Mutating a nanobody against acyl carrier protein

The target was acyl carrier protein from Gammaproteobacteria.

Target sequence: MLAQETVLDKLREWMEELFEIAPEEVQLESNLASDLDVDSIDAIDLVVKIKELTGKQVNPEDFKNVRTVQDVVVVIQNMSAA

Starting nanobody, numbered sequentially along the chain: EVQLVESGGGLVQPGGSLTLSCAASGSTSGIDVMAWYRQAPGKKRELVAGIDSGGGAKYMDSVKGRFTISRDNAKNSVYLQMNSLRAEDTAVYYCAAFEFFEDTIFYEEEYWGQGTLVTVSS

This is the structural model for those sequences.
Amino acid sequence: MLAQETVLDKLREWMEELFEIAPEEVQLESNLASDLDVDSIDAIDLVVKIKELTGKQVNPEDFKNVRTVQDVVVVIQNMSAA
Amino acid sequence: EVQLVESGGGLVQPGGSLTLSCAASGSTSGIDVMAWYRQAPGKKRELVAGIDSGGGAKYMDSVKGRFTISRDNAKNSVYLQMNSLRAEDTAVYYCAAFEFFEDTIFYEEEYWGQGTLVTVSS
């Protein structure tokens, strides 16, 4: 399982590249929608890019209850444990 | 099950216009967002534009003001009007459709078309 800070740093890179969100704004407690202005179209692209960049299968059910950056980190960590 | 078929790609000169179409068939009543992605040779696939069922649209910065996404819910179709085309718009354009879980911004199902080639060249 990848370490939380490693996954968070990678996620910061992706969010800056995809949505032009400053890495400093991306904290574990940050709410994707209300704090970072990630909308449903952005969320689609985030999941698509996670699949492309990791090369791993994503179970959409794992994202059903995702609301915060920490929630995304946990999903990515679980993908690496498989 | 949803199937997507793109059409409208082709060769066009810089500054020209092209309209891409994508028709969805099958179990289409659950589709929430439709989108266009593109992939140029040697590059990763990138979101060009997306549109939700209420007509709310979002565009990548490089196409804002030049491309317009639109949706006909009765026909389960999405369109991309591409104006002022540039060489860097050359790519295979993919239609995508997404069904969402209730009460979340994340999709449950995704569907992709086969792609249509757009070439912008003198």

Every structure and every effect on binding below was computed, and none was measured.

The first step was Phe98Tyr in the binder's CDR3, where the phenylalanine rested against Ile44 on a target helix. The mutation was predicted to be beneficial, and this design became the parent. Tyrosine kept the Ile44 contact. Elsewhere, binder Ile105 reached target Asp39, binder Tyr37 lost its hydrogen bond to target Asp45, and binder Tyr107 left Ile44. Keeping the ring probably preserved the hydrophobic fit, but the contacts did not explain why a hydroxyl helped.

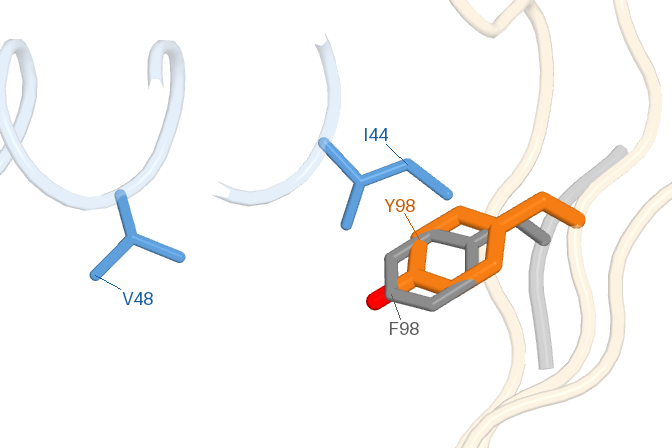
Phe98Tyr beside target Ile44 and Val48, with the old side chain in gray, the new one in orange and the target's residues in blue. These views use one predicted model apiece and draw its polar contacts as dashes; the text goes by what most predictions agree on, which may be fewer bonds.

Step two, Asp103Gly, removed the side chain of a CDR3 residue that made a backbone hydrogen bond to target Arg67. It was predicted to be neutral, so the parent stayed. Glycine only grazed Arg67, which suggested that neither the carboxylate nor that hydrogen bond was indispensable.

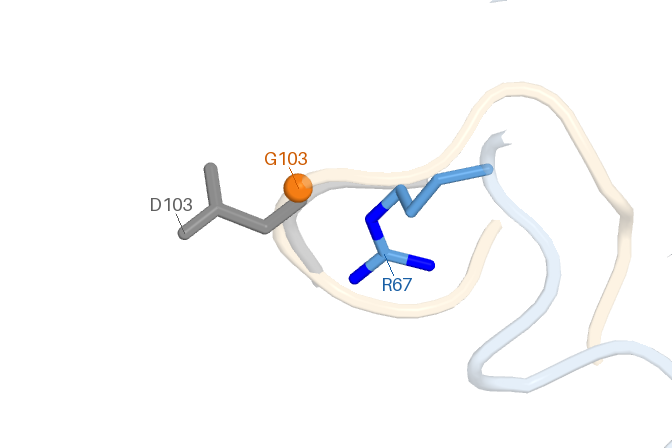
Asp103Gly beside target Arg67.

Step three combined Phe100Leu/Tyr107Pro/Glu108Ser in CDR3. Phe100 had touched target Ser40 and Ile44, Tyr107 had leaned on target Val47, and Glu108 had sat near the like charge of target Glu61. The variant was predicted to bind about as well as the parent and was not kept. Leucine held only Ser40, proline met both Ile44 and Val47, and serine brushed target Pro60. Relief of charge repulsion may have offset the loss of the aromatic rings.

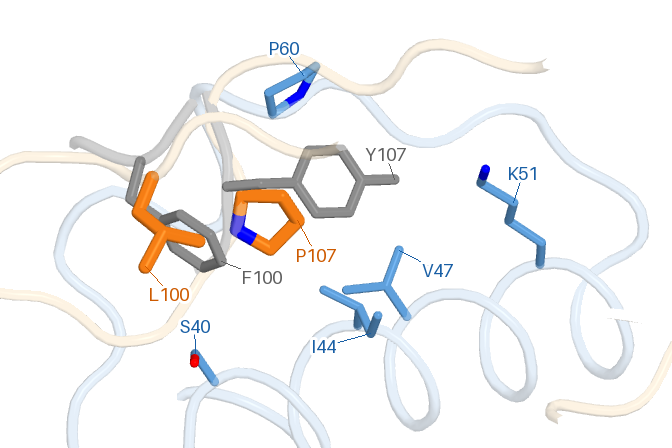
Tyr107Pro and Phe100Leu with target Ser40, Ile44, Val47, Lys51 and Pro60.

Next came Glu102Pro, at a CDR3 position with no stable contact with the target. Predicted binding was essentially unchanged, and the parent stood. Proline made no lasting contact either, so the loop seemed to accept a stiffer backbone here without profiting from it.

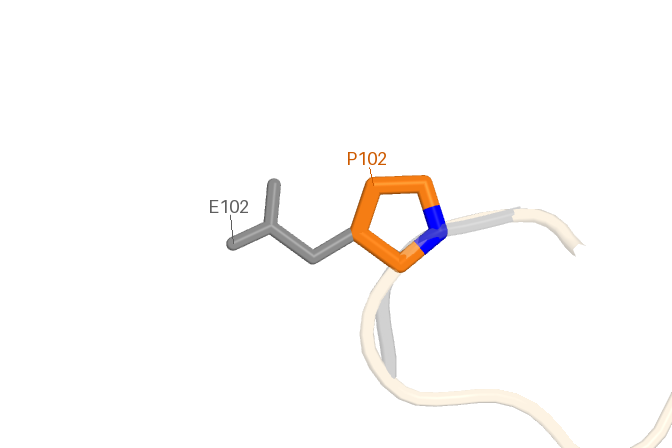
Glu102Pro, with no target residue near enough to be drawn.

Step five was Phe101Trp/Asp103Tyr/Phe106Ile, all in CDR3. Phe101 had lain against target Pro60, Glu61 and Lys64, and Asp103 had bonded to Arg67. Phe106 had occupied a hydrophobic patch formed by target Leu32, Ala43, Val47, Phe63 and Val66. The result was expected to be a much weaker binder and was discarded. It could not be placed reliably on the target. Isoleucine may have filled the patch poorly, or the larger rings may have crowded the loop, but no single mutation could be blamed.

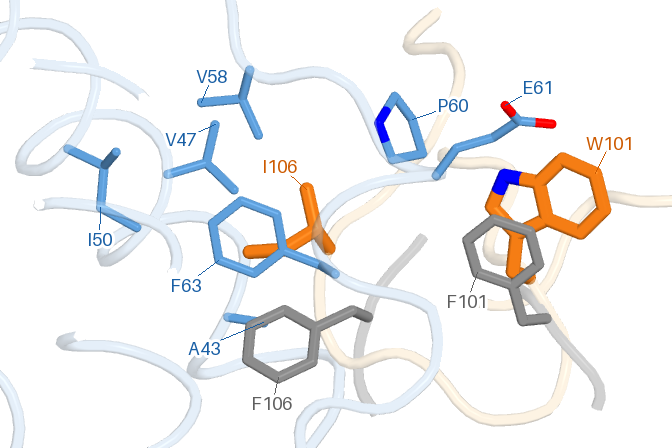
Phe106Ile and Phe101Trp among target residues including Ala43, Val47, Pro60, Glu61 and Phe63.

Step six, Gly56Ser/Tyr98Phe/Tyr107Pro, changed a CDR2 glycine at the edge of target Ile41 and the CDR3 tyrosines that touched target Ile44 and Val47, respectively. Together they were predicted to be neutral, and none was carried forward. Serine stayed peripheral, phenylalanine kept Ile44, and proline spanned Ile44 and Val47. Binder Tyr37 regained its bond to target Asp45, while binder Phe101 lost target Pro60 and Glu61, so gains and losses may have cancelled.

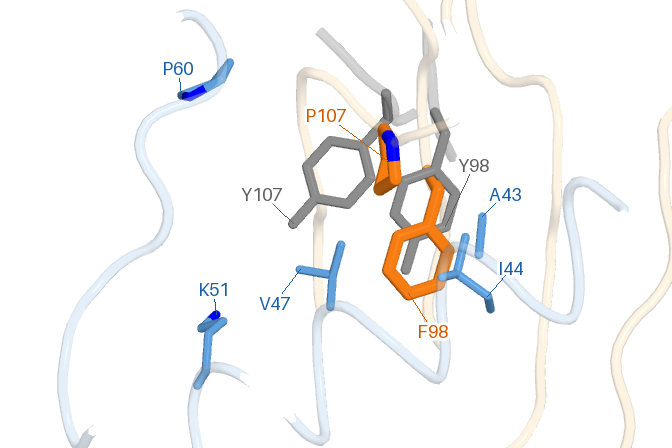
Tyr107Pro and Tyr98Phe with target Ala43, Ile44, Val47, Lys51 and Pro60.

In step seven, Tyr107Asp alone replaced the CDR3 ring lying on target Val47. This was predicted to be strongly deleterious and was dropped. No trustworthy bound arrangement emerged. A likely reason was the cost of stripping water from a carboxylate beside a nonpolar surface, which the uncharged tyrosine and proline would have avoided.

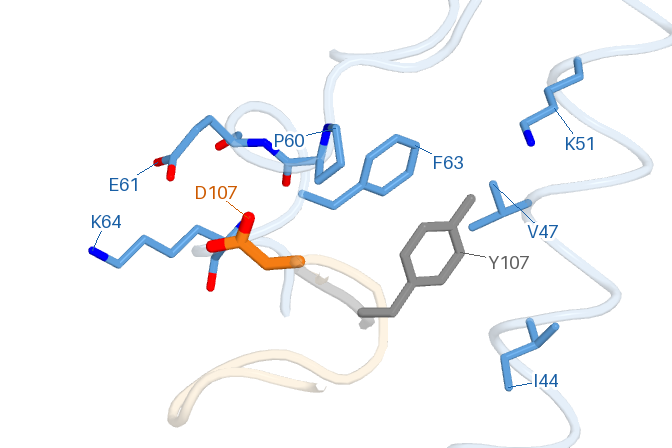
Tyr107Asp laid onto the parent's pose, with target residues including Ile44, Val47, Pro60 and Glu61.

Step eight, Asp103Glu, lengthened the acidic CDR3 residue bonded to target Arg67. The variant was predicted to bind worse, so aspartate stayed. The backbone hydrogen bond survived, although binder Lys58 lost some packing against target Asp39. Since glycine had been tolerated and the charge was unchanged, the extra length probably suited the loop less well.

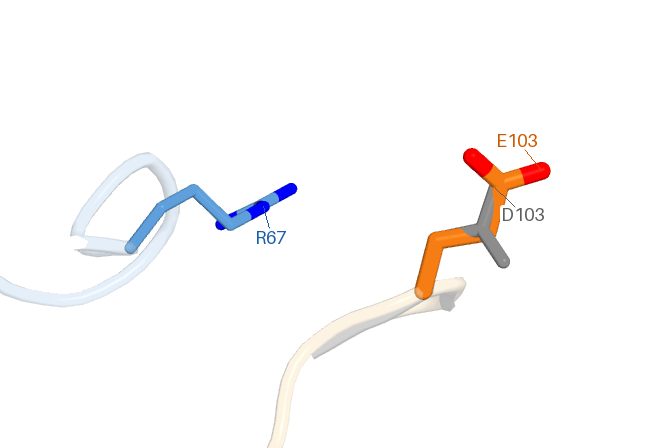
Asp103Glu beside target Arg67.

Step nine was Tyr98Val, which swapped the CDR3 ring on target Ile44 for a short, branched side chain. A far weaker binder was expected, and the parent was retained. The modelled complex was too uncertain to read contacts from. As both phenylalanine and tyrosine had reached Ile44, the position appeared to need the reach or flat face of a ring, beyond simple hydrophobicity.

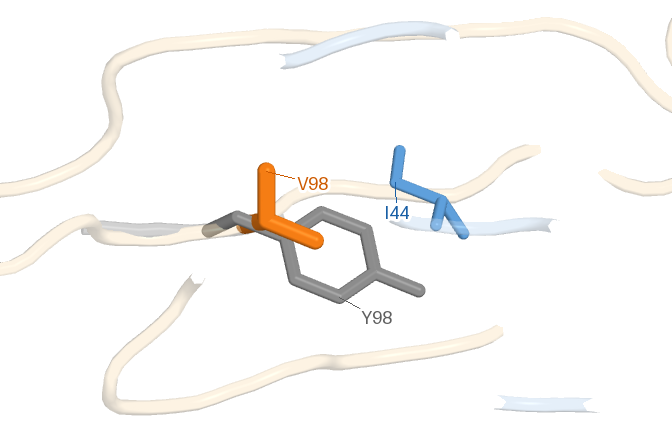
Tyr98Val beside target Ile44.

Step ten made a mutation in each CDR, Asp32Glu/Asp52Asn/Thr104Ser. Asp32 in CDR1 had no persistent partner, Asp52 in CDR2 skimmed target Ile41, and Thr104 in CDR3 lightly touched target Phe63, Lys64, Val66 and Arg67. The combination was predicted to bind better and became the new parent. Ser104 formed a hydrogen bond to the backbone of Lys64, Asn52 grazed target Ser40 and Ile41, and Glu32 remained unengaged. Binder Tyr107 regained target Ile44, while some packing by binder Lys44, Leu47 and Ile105 was lost. Shedding threonine's methyl group may have let the hydroxyl approach the target, and removing a charge near acidic target Asp39 and Asp42 may also have helped, but the mutations were not tested separately.

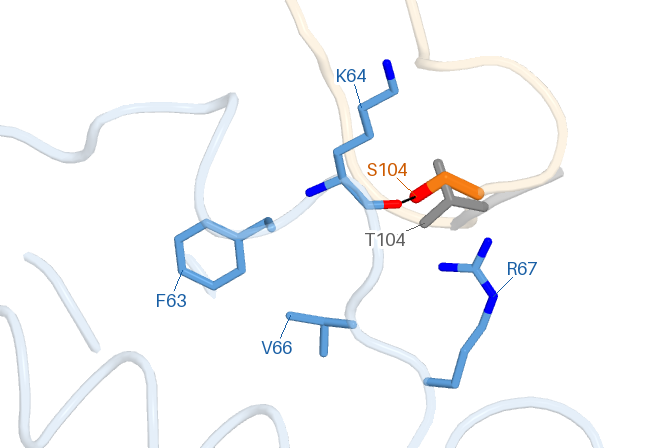
Thr104Ser with target Phe63, Lys64, Val66 and Arg67.

Step eleven, Glu32Asp/Tyr98Phe/Tyr107Pro, altered the unengaged CDR1 residue, Tyr98 on target Ile44, and Tyr107 on target Ile44 and Val47. This set was predicted to be deleterious and was not adopted. Asp32 found no partner, Phe98 kept Ile44, and proline now touched Ile44 alone. The binder's framework gained contacts with target Asp45 and Val48, evidently not enough to compensate. Uncovering Val47 or undoing the earlier tyrosine gain could have been responsible.

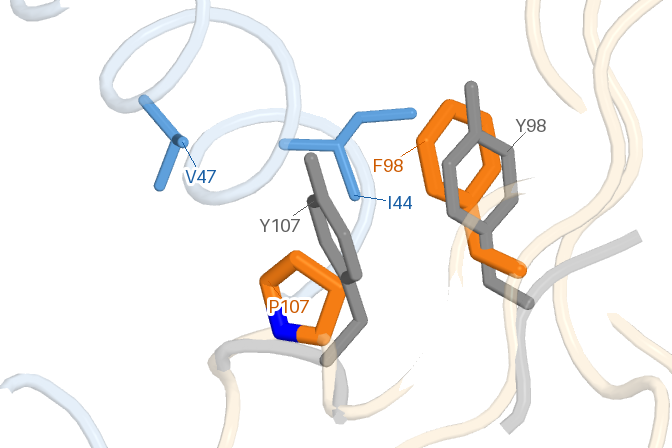
Tyr107Pro and Tyr98Phe with target Ile44 and Val47.

Step twelve was Asp103Ile/Tyr107Arg/Glu108Tyr in CDR3. The old residues had, in order, bonded to target Arg67, covered Ile44 and Val47, and faced Glu61. The variant was predicted to bind far worse and was set aside. Its position on the target was unresolved. Arginine may have repeated the problem of putting a charge on a hydrophobic surface, though added bulk at 103 or 108 could also have contributed.

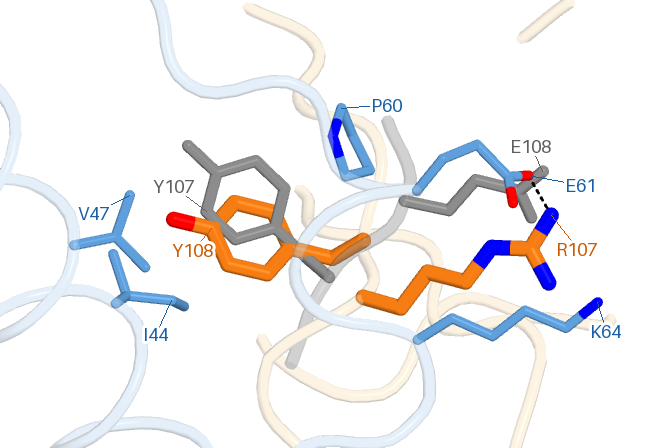
Tyr107Arg and Glu108Tyr with target Ile44, Val47, Pro60, Glu61 and Lys64.

Step thirteen, Lys58Arg, changed the CDR2 lysine that formed salt bridges with target Asp39 and Asp42 and lay along Ile41. The mutant was expected to be a weaker binder, so lysine remained. Arginine kept the same partners, and the contacts therefore did not explain the decline. Its broader charged group may simply have fitted less well.

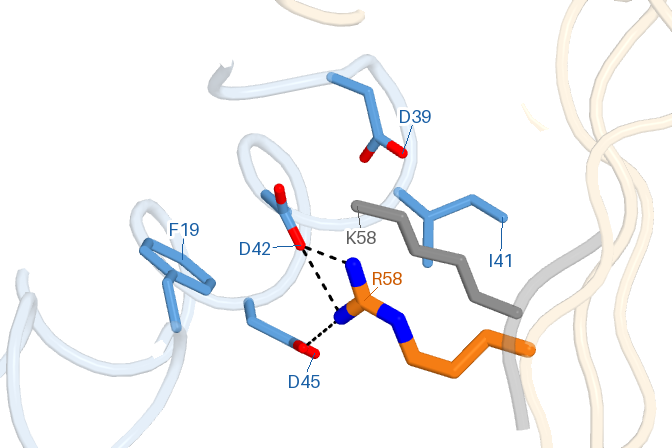
Lys58Arg with target Phe19, Asp39, Ile41, Asp42 and Asp45.

Step fourteen was Asn52Met/Lys58Asn/Ile105Trp. In CDR2, Asn52 had skimmed target Ser40 and Ile41, and Lys58 had paired with Asp39 and Asp42. In CDR3, Ile105 had sat against target Val38 and Ala43. These mutations were predicted to be strongly deleterious together, leaving the parent in place. Methionine met Asp39 and Ile41, and tryptophan added target Leu32, Leu46 and Val66. However, Asn58 kept only Ile41, and binder Phe106 lost Leu32 and Val66. The missing salt bridges and competition between tryptophan and Phe106 probably outweighed the extra packing.

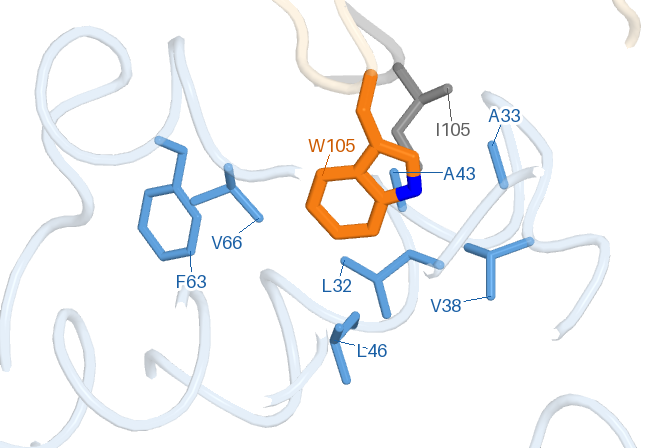
Ile105Trp among target residues including Leu32, Val38, Ala43, Leu46 and Val66.

Step fifteen tried Glu108Ser by itself, at the CDR3 position close to target Glu61. It was expected to give a stronger binder and was taken into the parent. Serine made only glancing contact with target Pro60, while binder Ile105 regained target Asp39 and binder Tyr107 left Ile44. The likeliest explanation was relief of repulsion between the glutamates, a benefit that the accompanying mutations may have masked in step three.

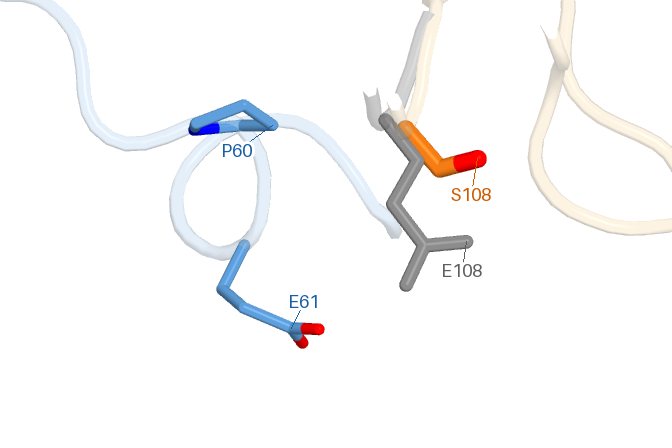
Glu108Ser with target Pro60 and Glu61.

Step sixteen tried Asp103Ile by itself, replacing the CDR3 aspartate bonded to target Arg67. It was predicted to bind much worse and was rejected. Isoleucine had no lasting target contact, and binder Ile105 lost Asp39 as Tyr107 returned to Ile44. Glycine had given up the same bond harmlessly, so a bulky, branched residue probably disturbed the loop's shape. This mutation might also have accounted for much of the loss in step twelve.

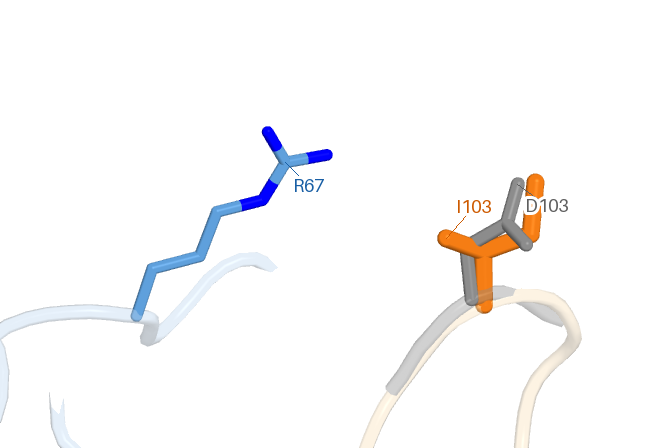
Asp103Ile beside target Arg67.

The best design overall came from step fifteen. It carried Asp32Glu/Asp52Asn/Phe98Tyr/Thr104Ser/Glu108Ser and was predicted to bind far better than the starting nanobody, with a confidently modelled interface.

Final sequence: EVQLVESGGGLVQPGGSLTLSCAASGSTSGIEVMAWYRQAPGKKRELVAGINSGGGAKYMDSVKGRFTISRDNAKNSVYLQMNSLRAEDTAVYYCAAYEFFEDSIFYSEEYWGQGTLVTVSS

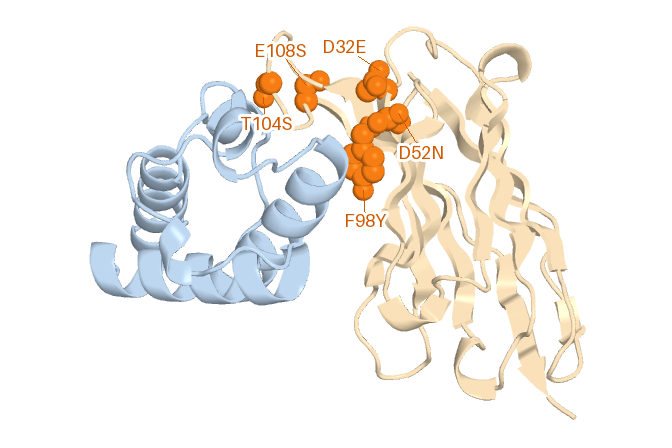
The whole final complex, with the target in pale blue, the binder in pale orange and the side chains that differ from the start as orange spheres.

Taken together, the predictions favored a CDR3 that covered the target's hydrophobic surface, with complementary charges around it. Binder Ile105 and Phe106 shared the patch around target Leu32 and Ala43, Tyr98 and Phe100 covered target Ile44, Tyr107 lay on target Val47 and Pro60, and Phe101 met target Pro60, Glu61 and Lys64. Position 98 did best with an aromatic ring, preferably tyrosine, and position 107 with an uncharged residue able to cover Val47. Among the charged contacts, lysine was preferred at binder position 58, opposite target Asp39 and Asp42. Binder Lys44 and Glu110 formed salt bridges with target Glu52 and Lys51, respectively, but were never varied.

The predictions also favored compact residues elsewhere in CDR3: aspartate or glycine at 103, serine at 108 and, as part of a combined change, serine at 104. They argued against a charge at 107, a short side chain at 98, a longer or bulkier one at 103, and an acid facing target Glu61. Extra bulk at 105 and loss of the ring at 106 also looked risky, although each was tested only alongside other mutations.